# Substitutions in a nanobody designed against CopZ

The target is the copper chaperone CopZ from Halogranum.

Target sequence: MSHRERLTVTAIDCTGCKETILRALQRVDGVQRATVDHLSGTVEVLVDGDVSVGDLRATMERLGYDANP

Starting nanobody, numbered sequentially along the chain rather than by an antibody scheme: QVQLQESGGGLVQAGGSLRLSCVASGRTFSDVLNVWFRQAPGKERKFVAAIDNDGINYAESVKGRFTISRDNAKNTVHLQMNSLKPEDTAVYYCHSVDYTTKGAYWGKGTQVTVSS

The two are predicted to dock like this:
């Protein structure tokens, strides 16, 4: 069953890092779609199953970004 | 356990070039994201460039001047930095994220100083 999760991520202020983040998020099992709004620093992810905001935050931190739900 | 070691930093005059290398020990780059970040004194760490099997991305401030590349046989990532400017002065960090194991690793950094 799909649901949306939302994170606020600091330091997303360029197209290259946005595209890198999106490509990496699509590698996470259960992620169907991701969008990044660099004006607000918001990452929104459509996920299925048991993918939690905590899992997504850990992913962002592995990519080198601080993220808050 | 993966270790990353950067090299190639130093002092260079504006307009000059440097080539950074990042060598990974203990694995191959089969399904790995490699990223260069940089951090100037008193500022946040900033994205510079990234490479994986699916593509390459650059920060706008370095596009056209820097080139990221990867030699999987040597477990090495490079950053060729041309047309250097004083604002490129920073510690440059190599970062690696394994898509399969979820491991994430940082190098110790290499100083790049660009004088005017």
């Amino acid at each position: 069953m799909s649901h949306r999760e939302r994170l606020t991520v600091t330091a997303i202020d360029c197209t290259g890092c946005k595209e890198t983040i999106l490509r990496a998020l699509q590698r996470v099992d259960g992620v169907q779609r991701a969008t990044v709004d660099h004006l607000s620093g918001t990452v929104e992810v459509l996920v299925d199953g048991d993918v939690s905001v905590g899992d997504l935050r850990a992913t962002m931190e592995r990519l080198g970004y601080d993220a808050n739900p | 356990q993966v270790q990353l070691q950067e090299s190639g930093g130093g002092l260079v005059q504006a307009g000059g070039s440097l080539r950074l290398s990042c060598v990974a020990s203990g694995r191959t780059f089969s399904d790995v994201l490699n990223v260069w970040f940089r951090q100037a004194p008193g500022k946040e760490r900033k994205f510079v460039a990234a490479i994986d099997n699916d593509g390459i991305n650059y920060a706008e401030s370095v596009k056209g001047r820097f080139t990221i590349s990867r030699d999987n046989a040597k477990n090495t990532v490079h950053l060729q930095m041309n047309s250097l400017k004083p604002e490129d002065t920073a510690v440059y960090y190599c970062h690696s994220v394994d898509y399969t194991t979820k491991g994430a690793y940082w190098g110790k950094g290499t100083q790049v100083t660009v004088s005017s």

Nothing here was measured: every structure and every effect on binding is a computed prediction.

1. Q: Do glycine in place of the binder's Ala59 and glutamine in place of its Lys102 strengthen its hold on the target? A: Yes, predicted binding strengthens. Position 59, in CDR2, only grazes the target's Cys14 with either residue. In CDR3, Lys102 lies against the target's Arg62, and glutamine keeps that contact while adding a hydrogen bond. Replacing a positive charge beside an arginine with a neutral amide plausibly helps, though the two substitutions cannot be credited separately. Both are carried forward into the parent, the best design so far, on which each new variant is built and against which it is judged.

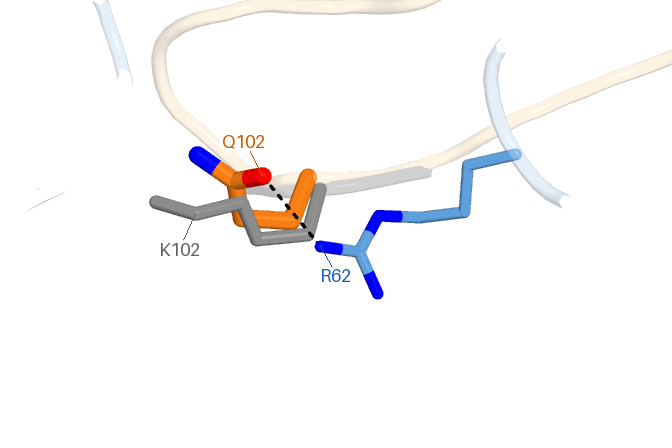
Glutamine in place of Lys102 beside the target's Arg62, with the old side chain in gray, the new one in orange and target residues in blue. Dashes in these pictures mark polar contacts in a single prediction; the description keeps to bonds found in a majority of the models.

2. Q: True or false: glutamate in place of Ile56, with valine in place of Tyr99, would boost affinity? A: False; predicted affinity falls sharply. In the parent, Ile56 of CDR2 hardly reaches the target's Arg23, while Tyr99 of CDR3 rests on the target's Ala24 and Arg27. The variant has no reliable modelled pose, so its contacts are unknown. Valine may be too short to replace the ring, but the glutamate could also be responsible.

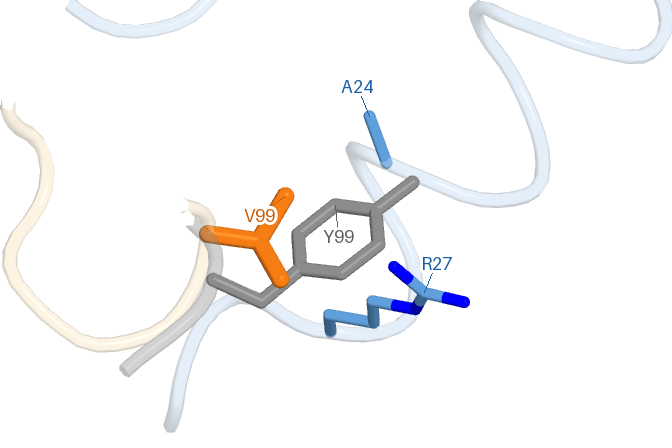
Valine in place of Tyr99, with the target's Ala24 and Arg27.

3. Q: Phenylalanine in place of Tyr99: keep or toss? A: Toss; modelled binding worsens. The ring still covers the target's Ala24 and Arg27, although the binder's Asp52 stops packing against the target's Arg23. Only a hydroxyl has been removed, which suggests that it matters on this partly polar surface. It makes no hydrogen bond to the target in the parent, however, so the contacts do not fully explain the loss.

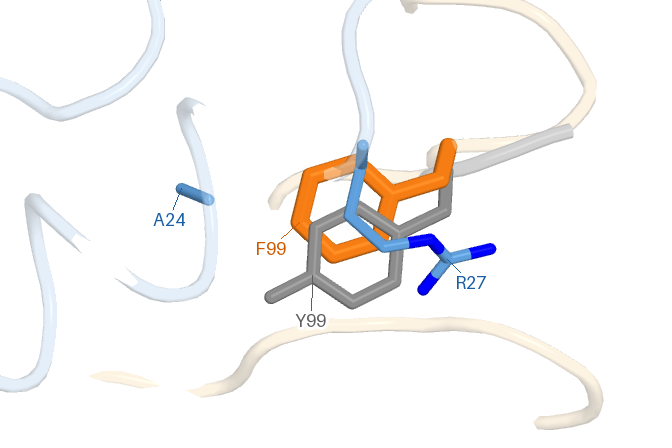
Phenylalanine in place of Tyr99, with the target's Ala24 and Arg27.

4. Q: Gain, loss or no change from threonine in place of Asp54 and serine in place of Gly55? A: A large predicted loss. In the parent, both CDR2 residues only skim the target's Arg23, and Asp54 also brushes its Arg27. Thr54 now hydrogen-bonds to Arg23 and Ser55 packs against it, but the binder's Asp52 loses its packing and Asn57 its hydrogen bond with that same arginine. The new contacts seem to displace more useful ones, and a negative charge near two arginines is gone as well.

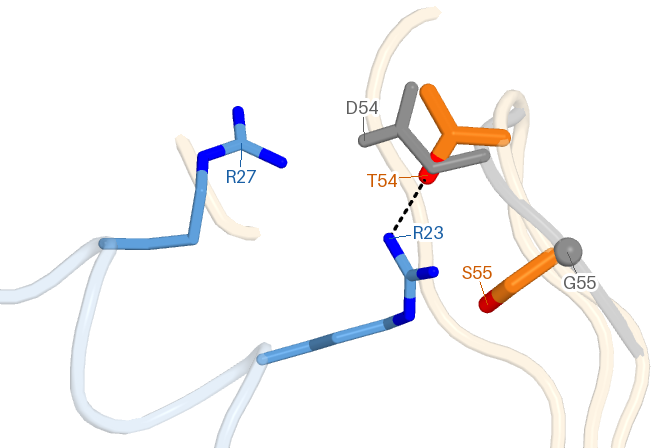
Threonine in place of Asp54 and serine in place of Gly55, with the target's Arg23 and Arg27.

5. Q: Is binding preserved with tyrosine in place of Asn57? A: No, it is greatly reduced in the model. Asn57, in CDR2, sits against the target's Gly16 and hydrogen-bonds to Glu19, Thr20 and Arg23 along one helix. Tyrosine packs on Gly16, Glu19 and Thr20 but makes none of those bonds. The binder's Ala50 also loses contact with Thr20, and a new salt bridge from its Asp54 to Arg23 does not make up the difference. A compact amide, able both to donate and to accept hydrogen bonds, appears better suited to this polar spot.

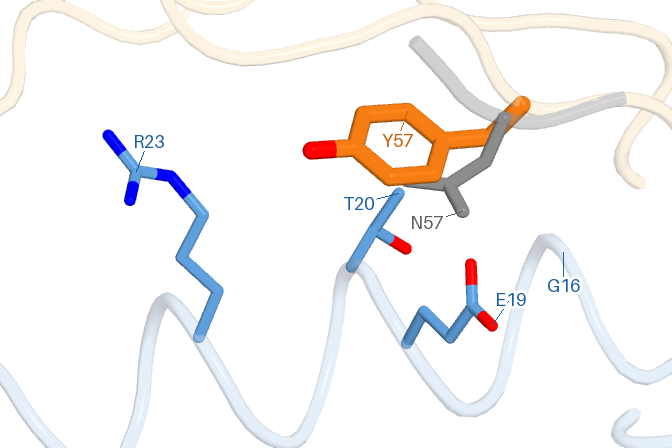
Tyrosine in place of Asn57, with the target's Gly16, Glu19, Thr20 and Arg23.

6. Q: Does tryptophan in place of Asn57 tighten the binder's grip? A: No, binding is predicted to weaken. The indole spreads over the target's Gly16, Glu19, Thr20 and Arg23 without hydrogen-bonding to them. Again the binder's Asp54 gains a salt bridge to Arg23 while its Ala50 leaves Thr20. The broader coverage may explain why tryptophan costs less than tyrosine, but packing does not seem to replace the asparagine's polar network.

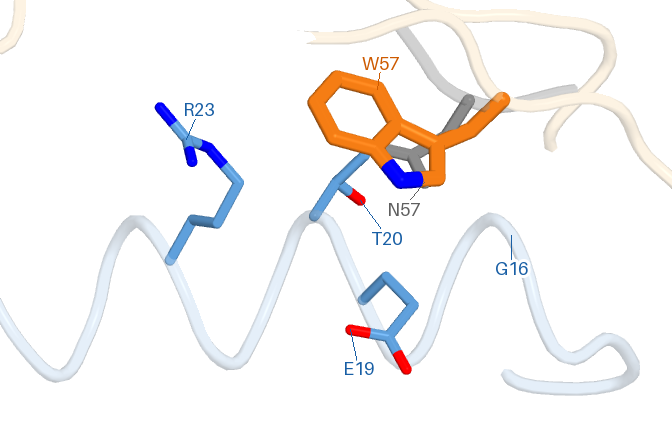
Tryptophan in place of Asn57, with the target's Gly16, Glu19, Thr20 and Arg23.

7. Q: True or false: histidine in place of Tyr58, with isoleucine in place of Gly59, would raise affinity? A: False; computed affinity drops steeply. Tyr58 lightly touches the target's Cys14 and Gly16, and histidine keeps only the faint contact with Gly16. Ile59 packs against Cys14, which glycine scarcely reached. Elsewhere, packing is lost between the binder's Phe37 and the target's Gly64, and between its Asp52 and the target's Arg23. Extra bulk at this edge of CDR2 may shift the whole binder, though either substitution could be the cause.

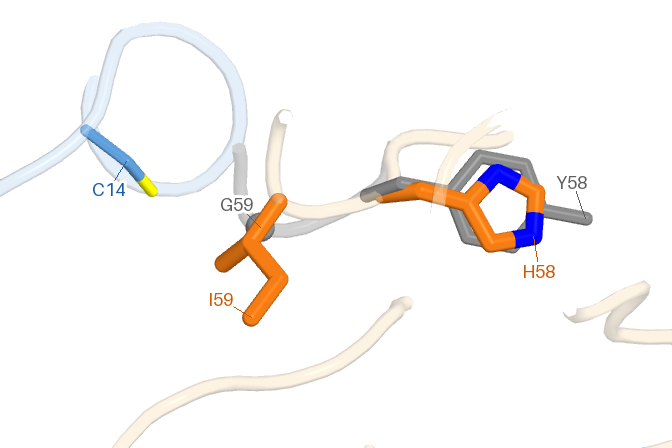
Isoleucine in place of Gly59 and histidine in place of Tyr58, with the target's Cys14.

8. Q: Proline in place of Gln102: keep or toss, as far as binding goes? A: Toss; predicted binding is poorer. Glutamine both packs against and hydrogen-bonds to the target's Arg62, whereas proline is almost out of contact. Other CDR3 residues engage that arginine instead, Val97 by packing and Asp98 and Thr101 through backbone hydrogen bonds. Proline restricts the backbone and probably reshapes the loop, and the new contacts do not appear to repay what is lost.

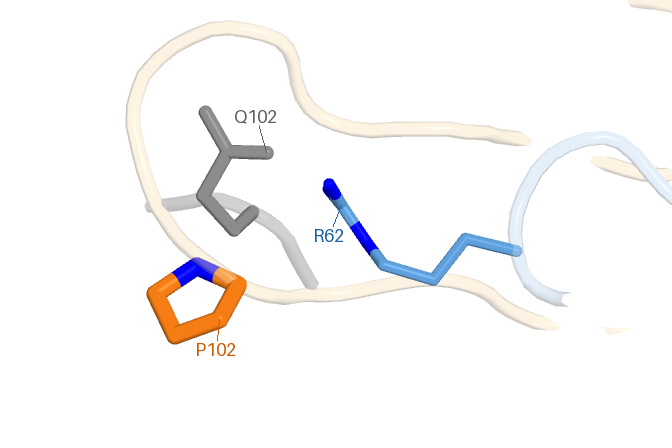
Proline in place of Gln102, with the target's Arg62.

9. Q: Gain, loss or no change from lysine in place of Asp52? A: A severe loss, by prediction. Asp52, in CDR2, packs against the target's Arg23 and forms a salt bridge with it. With lysine, the binder cannot be placed on the target with any confidence. The likely reason is that reversing the charge both removes the bridge and sets one positive group against another.

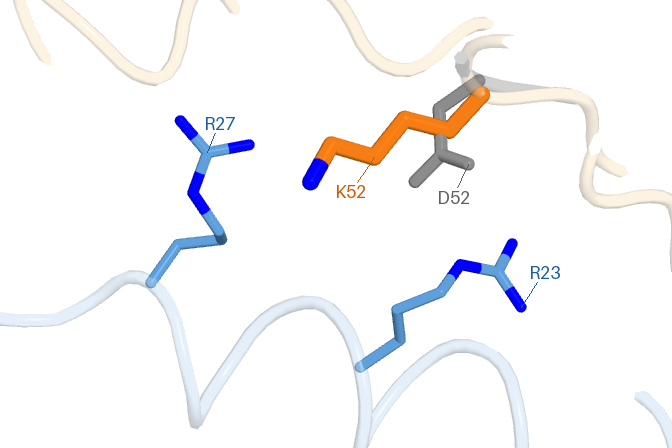
Lysine in place of Asp52, laid onto the parent's pose, with the target's Arg23 and Arg27.

10. Q: Does binding hold up with glutamate in place of Asn57? A: No, it is expected to decline. Glutamate packs on the target's Gly16 and Glu19 and forms a salt bridge with Arg23. The asparagine's hydrogen bonds to Glu19 and Thr20 disappear, however, as does the packing of the binder's Asp52 on Arg23. A carboxylate suits the arginine but is probably a poor neighbor for Glu19, whereas the neutral amide can serve both.

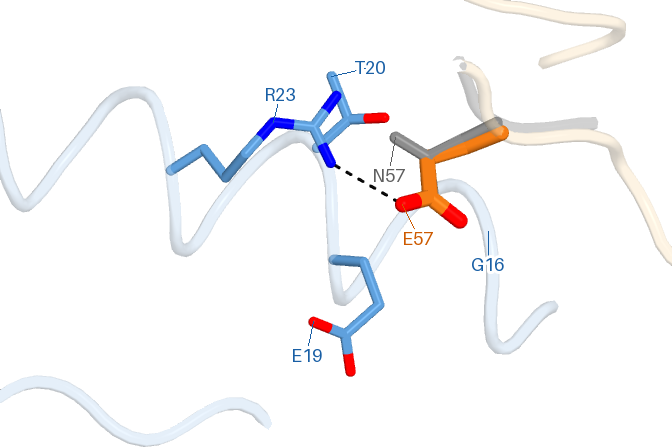
Glutamate in place of Asn57, with the target's Gly16, Glu19, Thr20 and Arg23.

11. Q: Does arginine in place of Tyr99 strengthen the interaction? A: No, predicted binding becomes much weaker. The ring that lay on the target's Ala24 and Arg27 is gone, and no dependable pose emerges. A flexible, positive side chain would plausibly be repelled by Arg27 and the nearby Arg23 on the same helix. Together with the milder loss from phenylalanine, this points to a preference for an aromatic ring.

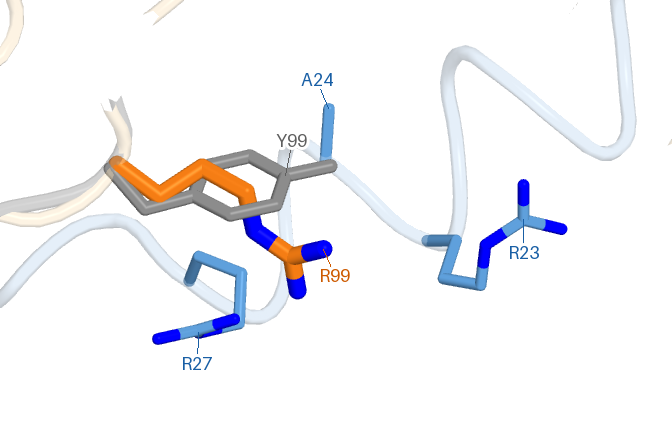
Arginine in place of Tyr99, laid onto the parent's pose, with the target's Arg23, Ala24 and Arg27.

12. Q: True or false: valine in place of Gln102 would increase affinity? A: False; modelled affinity goes down. Valine still packs against the target's Arg62, but its nonpolar side chain cannot make glutamine's hydrogen bond. No other contact changes, which suggests that in this parent a polar group serves better beside the arginine than packing alone.

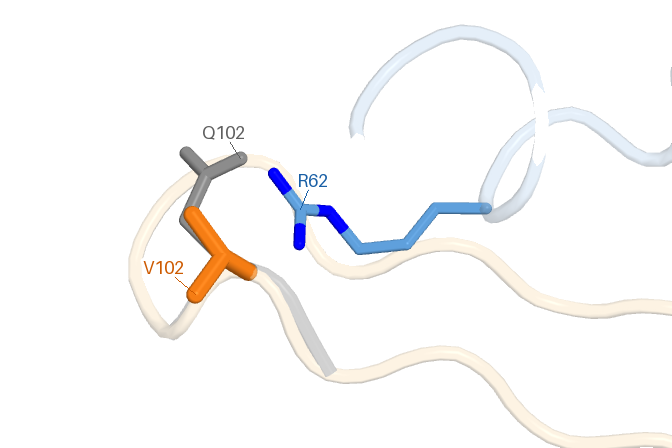
Valine in place of Gln102, with the target's Arg62.

13. Q: Alanine in place of His95: keep or toss? A: Toss; binding is predicted to be far worse. His95, at the base of CDR3, hydrogen-bonds to the backbone of the target's Arg62. Alanine's methyl group can neither make that bond nor fill the same space, and the model finds no convincing pose. The histidine may be an anchor, a support for the shape of CDR3, or both.

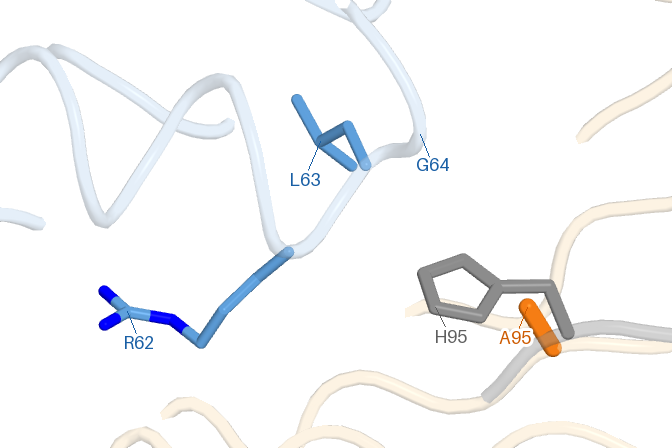
Alanine in place of His95, with the target's Arg62, Leu63 and Gly64.

14. Q: Gain, loss or no change from phenylalanine in place of Gly55? A: A computed loss. Glycine has only a glancing contact with the target's Arg23, while the ring lies across Glu19, Thr20 and Arg23. The binder also gains packing from Lys46 to the target's Asp13 and from His95 to Leu63, plus a hydrogen bond from Asn57 to the backbone of Gly16. Against that, its Leu33, Phe37 and Asp52 no longer pack on the target's Thr20, Gly64 and Arg23, respectively. The ring seems to pry the binder out of its seat, so the added contacts bring no benefit.

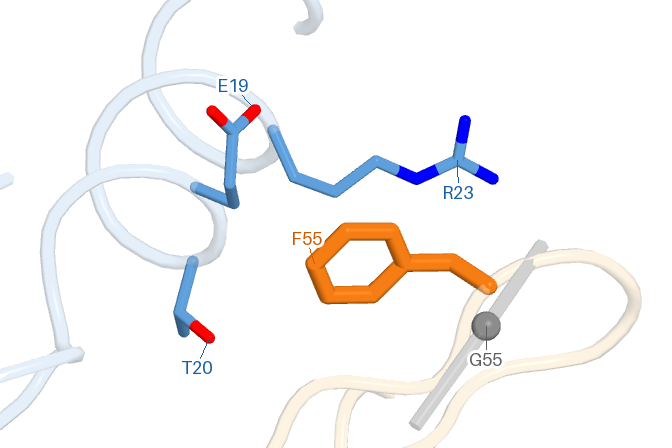
Phenylalanine in place of Gly55, with the target's Glu19, Thr20 and Arg23.

15. Q: Is binding preserved with tryptophan in place of Asp52 and glutamate in place of Gln102? A: No, the prediction is a major reduction. Trp52 covers the target's Arg23, Ala24 and Arg27 but gives up the salt bridge. Glu102 hardly meets the target's Arg62, despite their opposite charges. The binder's Asp54 picks up a salt bridge to Arg23 and its His95 packs on Leu63, while its Asn57 loses the hydrogen bond to Arg23. Losing the acid at position 52 is a plausible cause, as it was with lysine, but both substitutions remove contacts.

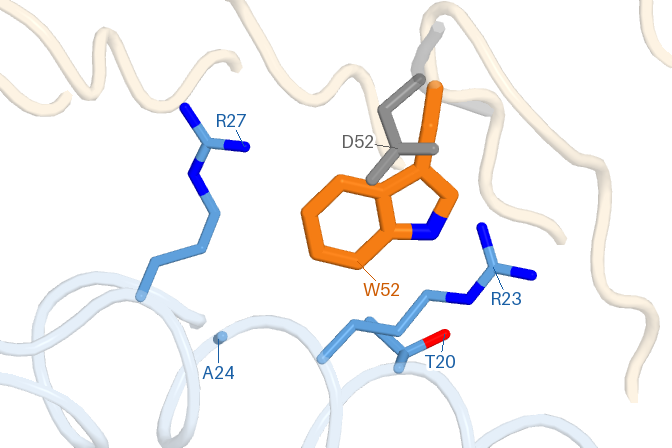
Tryptophan in place of Asp52, with the target's Thr20, Arg23, Ala24 and Arg27.

16. Q: Does leucine in place of Val97 strengthen the binder's hold? A: Yes, binding is predicted to improve. Both residues pack from CDR3 against the target's Leu63, and the binder's His95 now does so too. Leucine is one carbon larger and reaches farther, so it probably fits this hydrophobic spot more snugly. The gain comes even though the binder's Gln102 loses its hydrogen bond to the target's Arg62, showing that this bond is dispensable in the model. Leu97 is carried forward in the new parent.

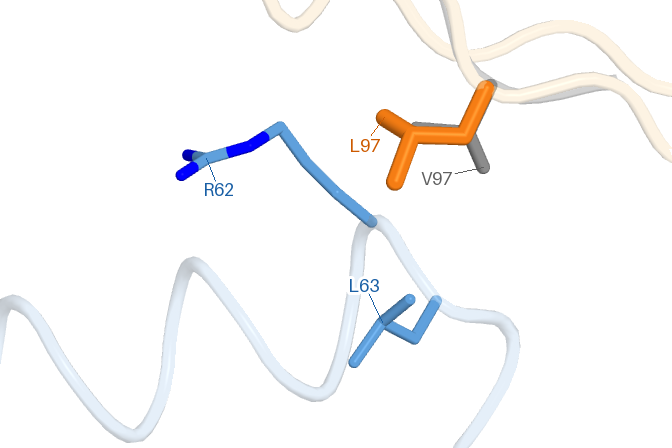
Leucine in place of Val97, with the target's Arg62 and Leu63.

17. Q: True or false: with Leu97 now present, tyrosine in place of Asn57 would boost affinity? A: False; predicted affinity falls a long way. This time tyrosine packs on the target's Gly16, Glu19, Thr20 and Arg23 and keeps a hydrogen bond to Arg23, but not those to Glu19 and Thr20. The binder's Phe47 gains contact with the target's Cys14, and its Asp54 packs and forms a salt bridge with Arg23. Meanwhile its Phe37, Ala50 and Asp52 lose their packing on Gly64, Thr20 and Arg23, respectively. Every replacement for Asn57 gives up the bonds to Glu19 and Thr20, which suggests that they matter.

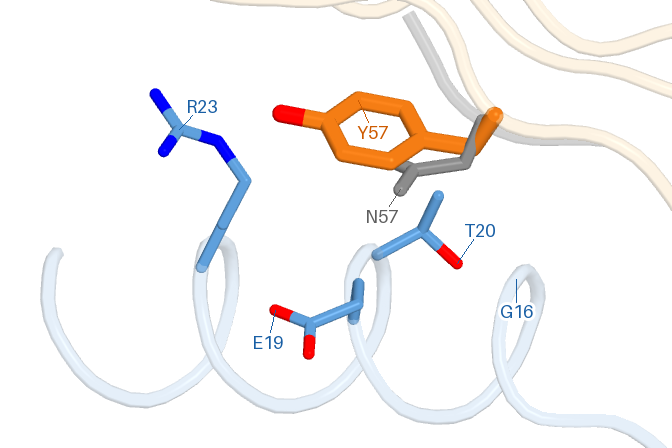
Tyrosine in place of Asn57 in the Leu97 parent, with the target's Gly16, Glu19, Thr20 and Arg23.

18. Q: Alanine in place of Asp31, with asparagine in place of Asp52: keep or toss? A: Toss; modelled binding worsens greatly. In the parent, Asp31 of CDR1 forms a salt bridge with the target's Arg27, and Asp52 forms one with Arg23. The variant has neither charge and yields no trustworthy pose. Asparagine retains nearly the shape of aspartate, so lost charge pairing is the likely explanation, though the share of each bridge is unknown.

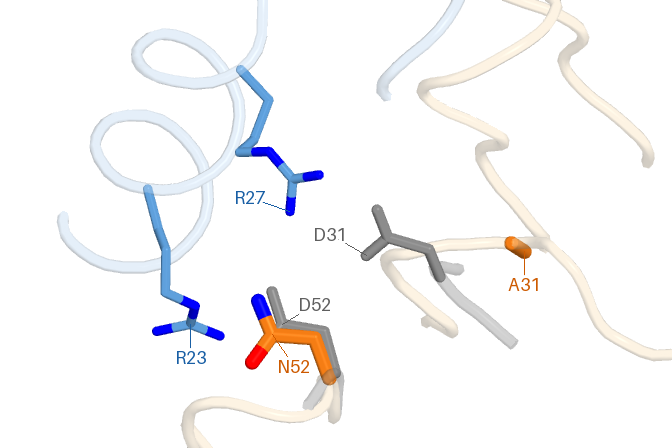
Asparagine in place of Asp52 and alanine in place of Asp31, laid onto the parent's pose, with the target's Arg23 and Arg27.

The best design overall is variant 16, which carries Gly59, Leu97 and Gln102. It is predicted to bind far better than the starting nanobody, and its interface is modelled with confidence.

Final sequence: QVQLQESGGGLVQAGGSLRLSCVASGRTFSDVLNVWFRQAPGKERKFVAAIDNDGINYGESVKGRFTISRDNAKNTVHLQMNSLKPEDTAVYYCHSLDYTTQGAYWGKGTQVTVSS

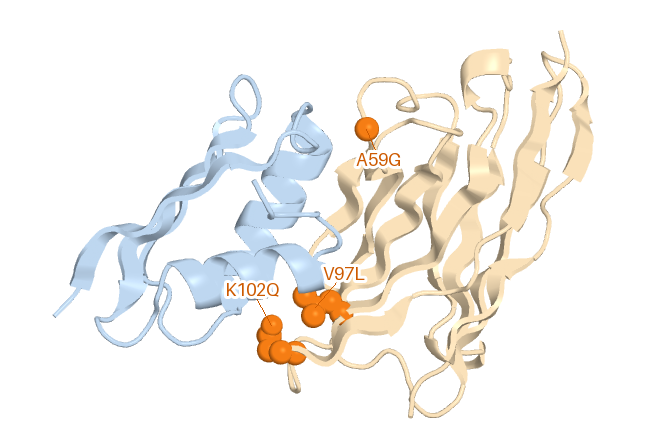
The whole final complex, with the target in pale blue, the binder in pale orange and the side chains that differ from the start as orange spheres.

What does this target want from a binder? Along the target helix that carries Gly16 to Arg27, the predictions favor matched polar chemistry: the binder's Asp52 paired with Arg23, and the small, neutral Asn57 bonded to Glu19, Thr20 and Arg23. They also favor Tyr99, hydroxyl included, over the target's Ala24 and Arg27. The binder's Asp31 bridges to Arg27, although it is never changed alone.

Around the target's Arg62 and Leu63, the predictions favor His95 for its hydrogen bond to the target backbone and leucine over valine at binder position 97. At position 102, glutamine does better than valine or proline, though it makes no substantial contact in the final design.

The remaining contacts are untested by substitution. The binder's Leu33, Phe47 and Ala50 pack on the target's Thr20, while its framework residues Phe37, Arg45 and Trp106 meet the target's Gly64. Its Glu44 reaches the target's Thr10 and Ala11, and its Lys46 pairs with the target's Asp13.

The predictions argue against positive charges facing the target's arginines, against removing the acid at binder position 52, and against bulky rings at positions 55 and 57. In these models, new contacts in CDR2 repeatedly come at the expense of established ones, while the only single substitution that helps is a modest enlargement of a hydrophobic side chain already touching the target's Leu63.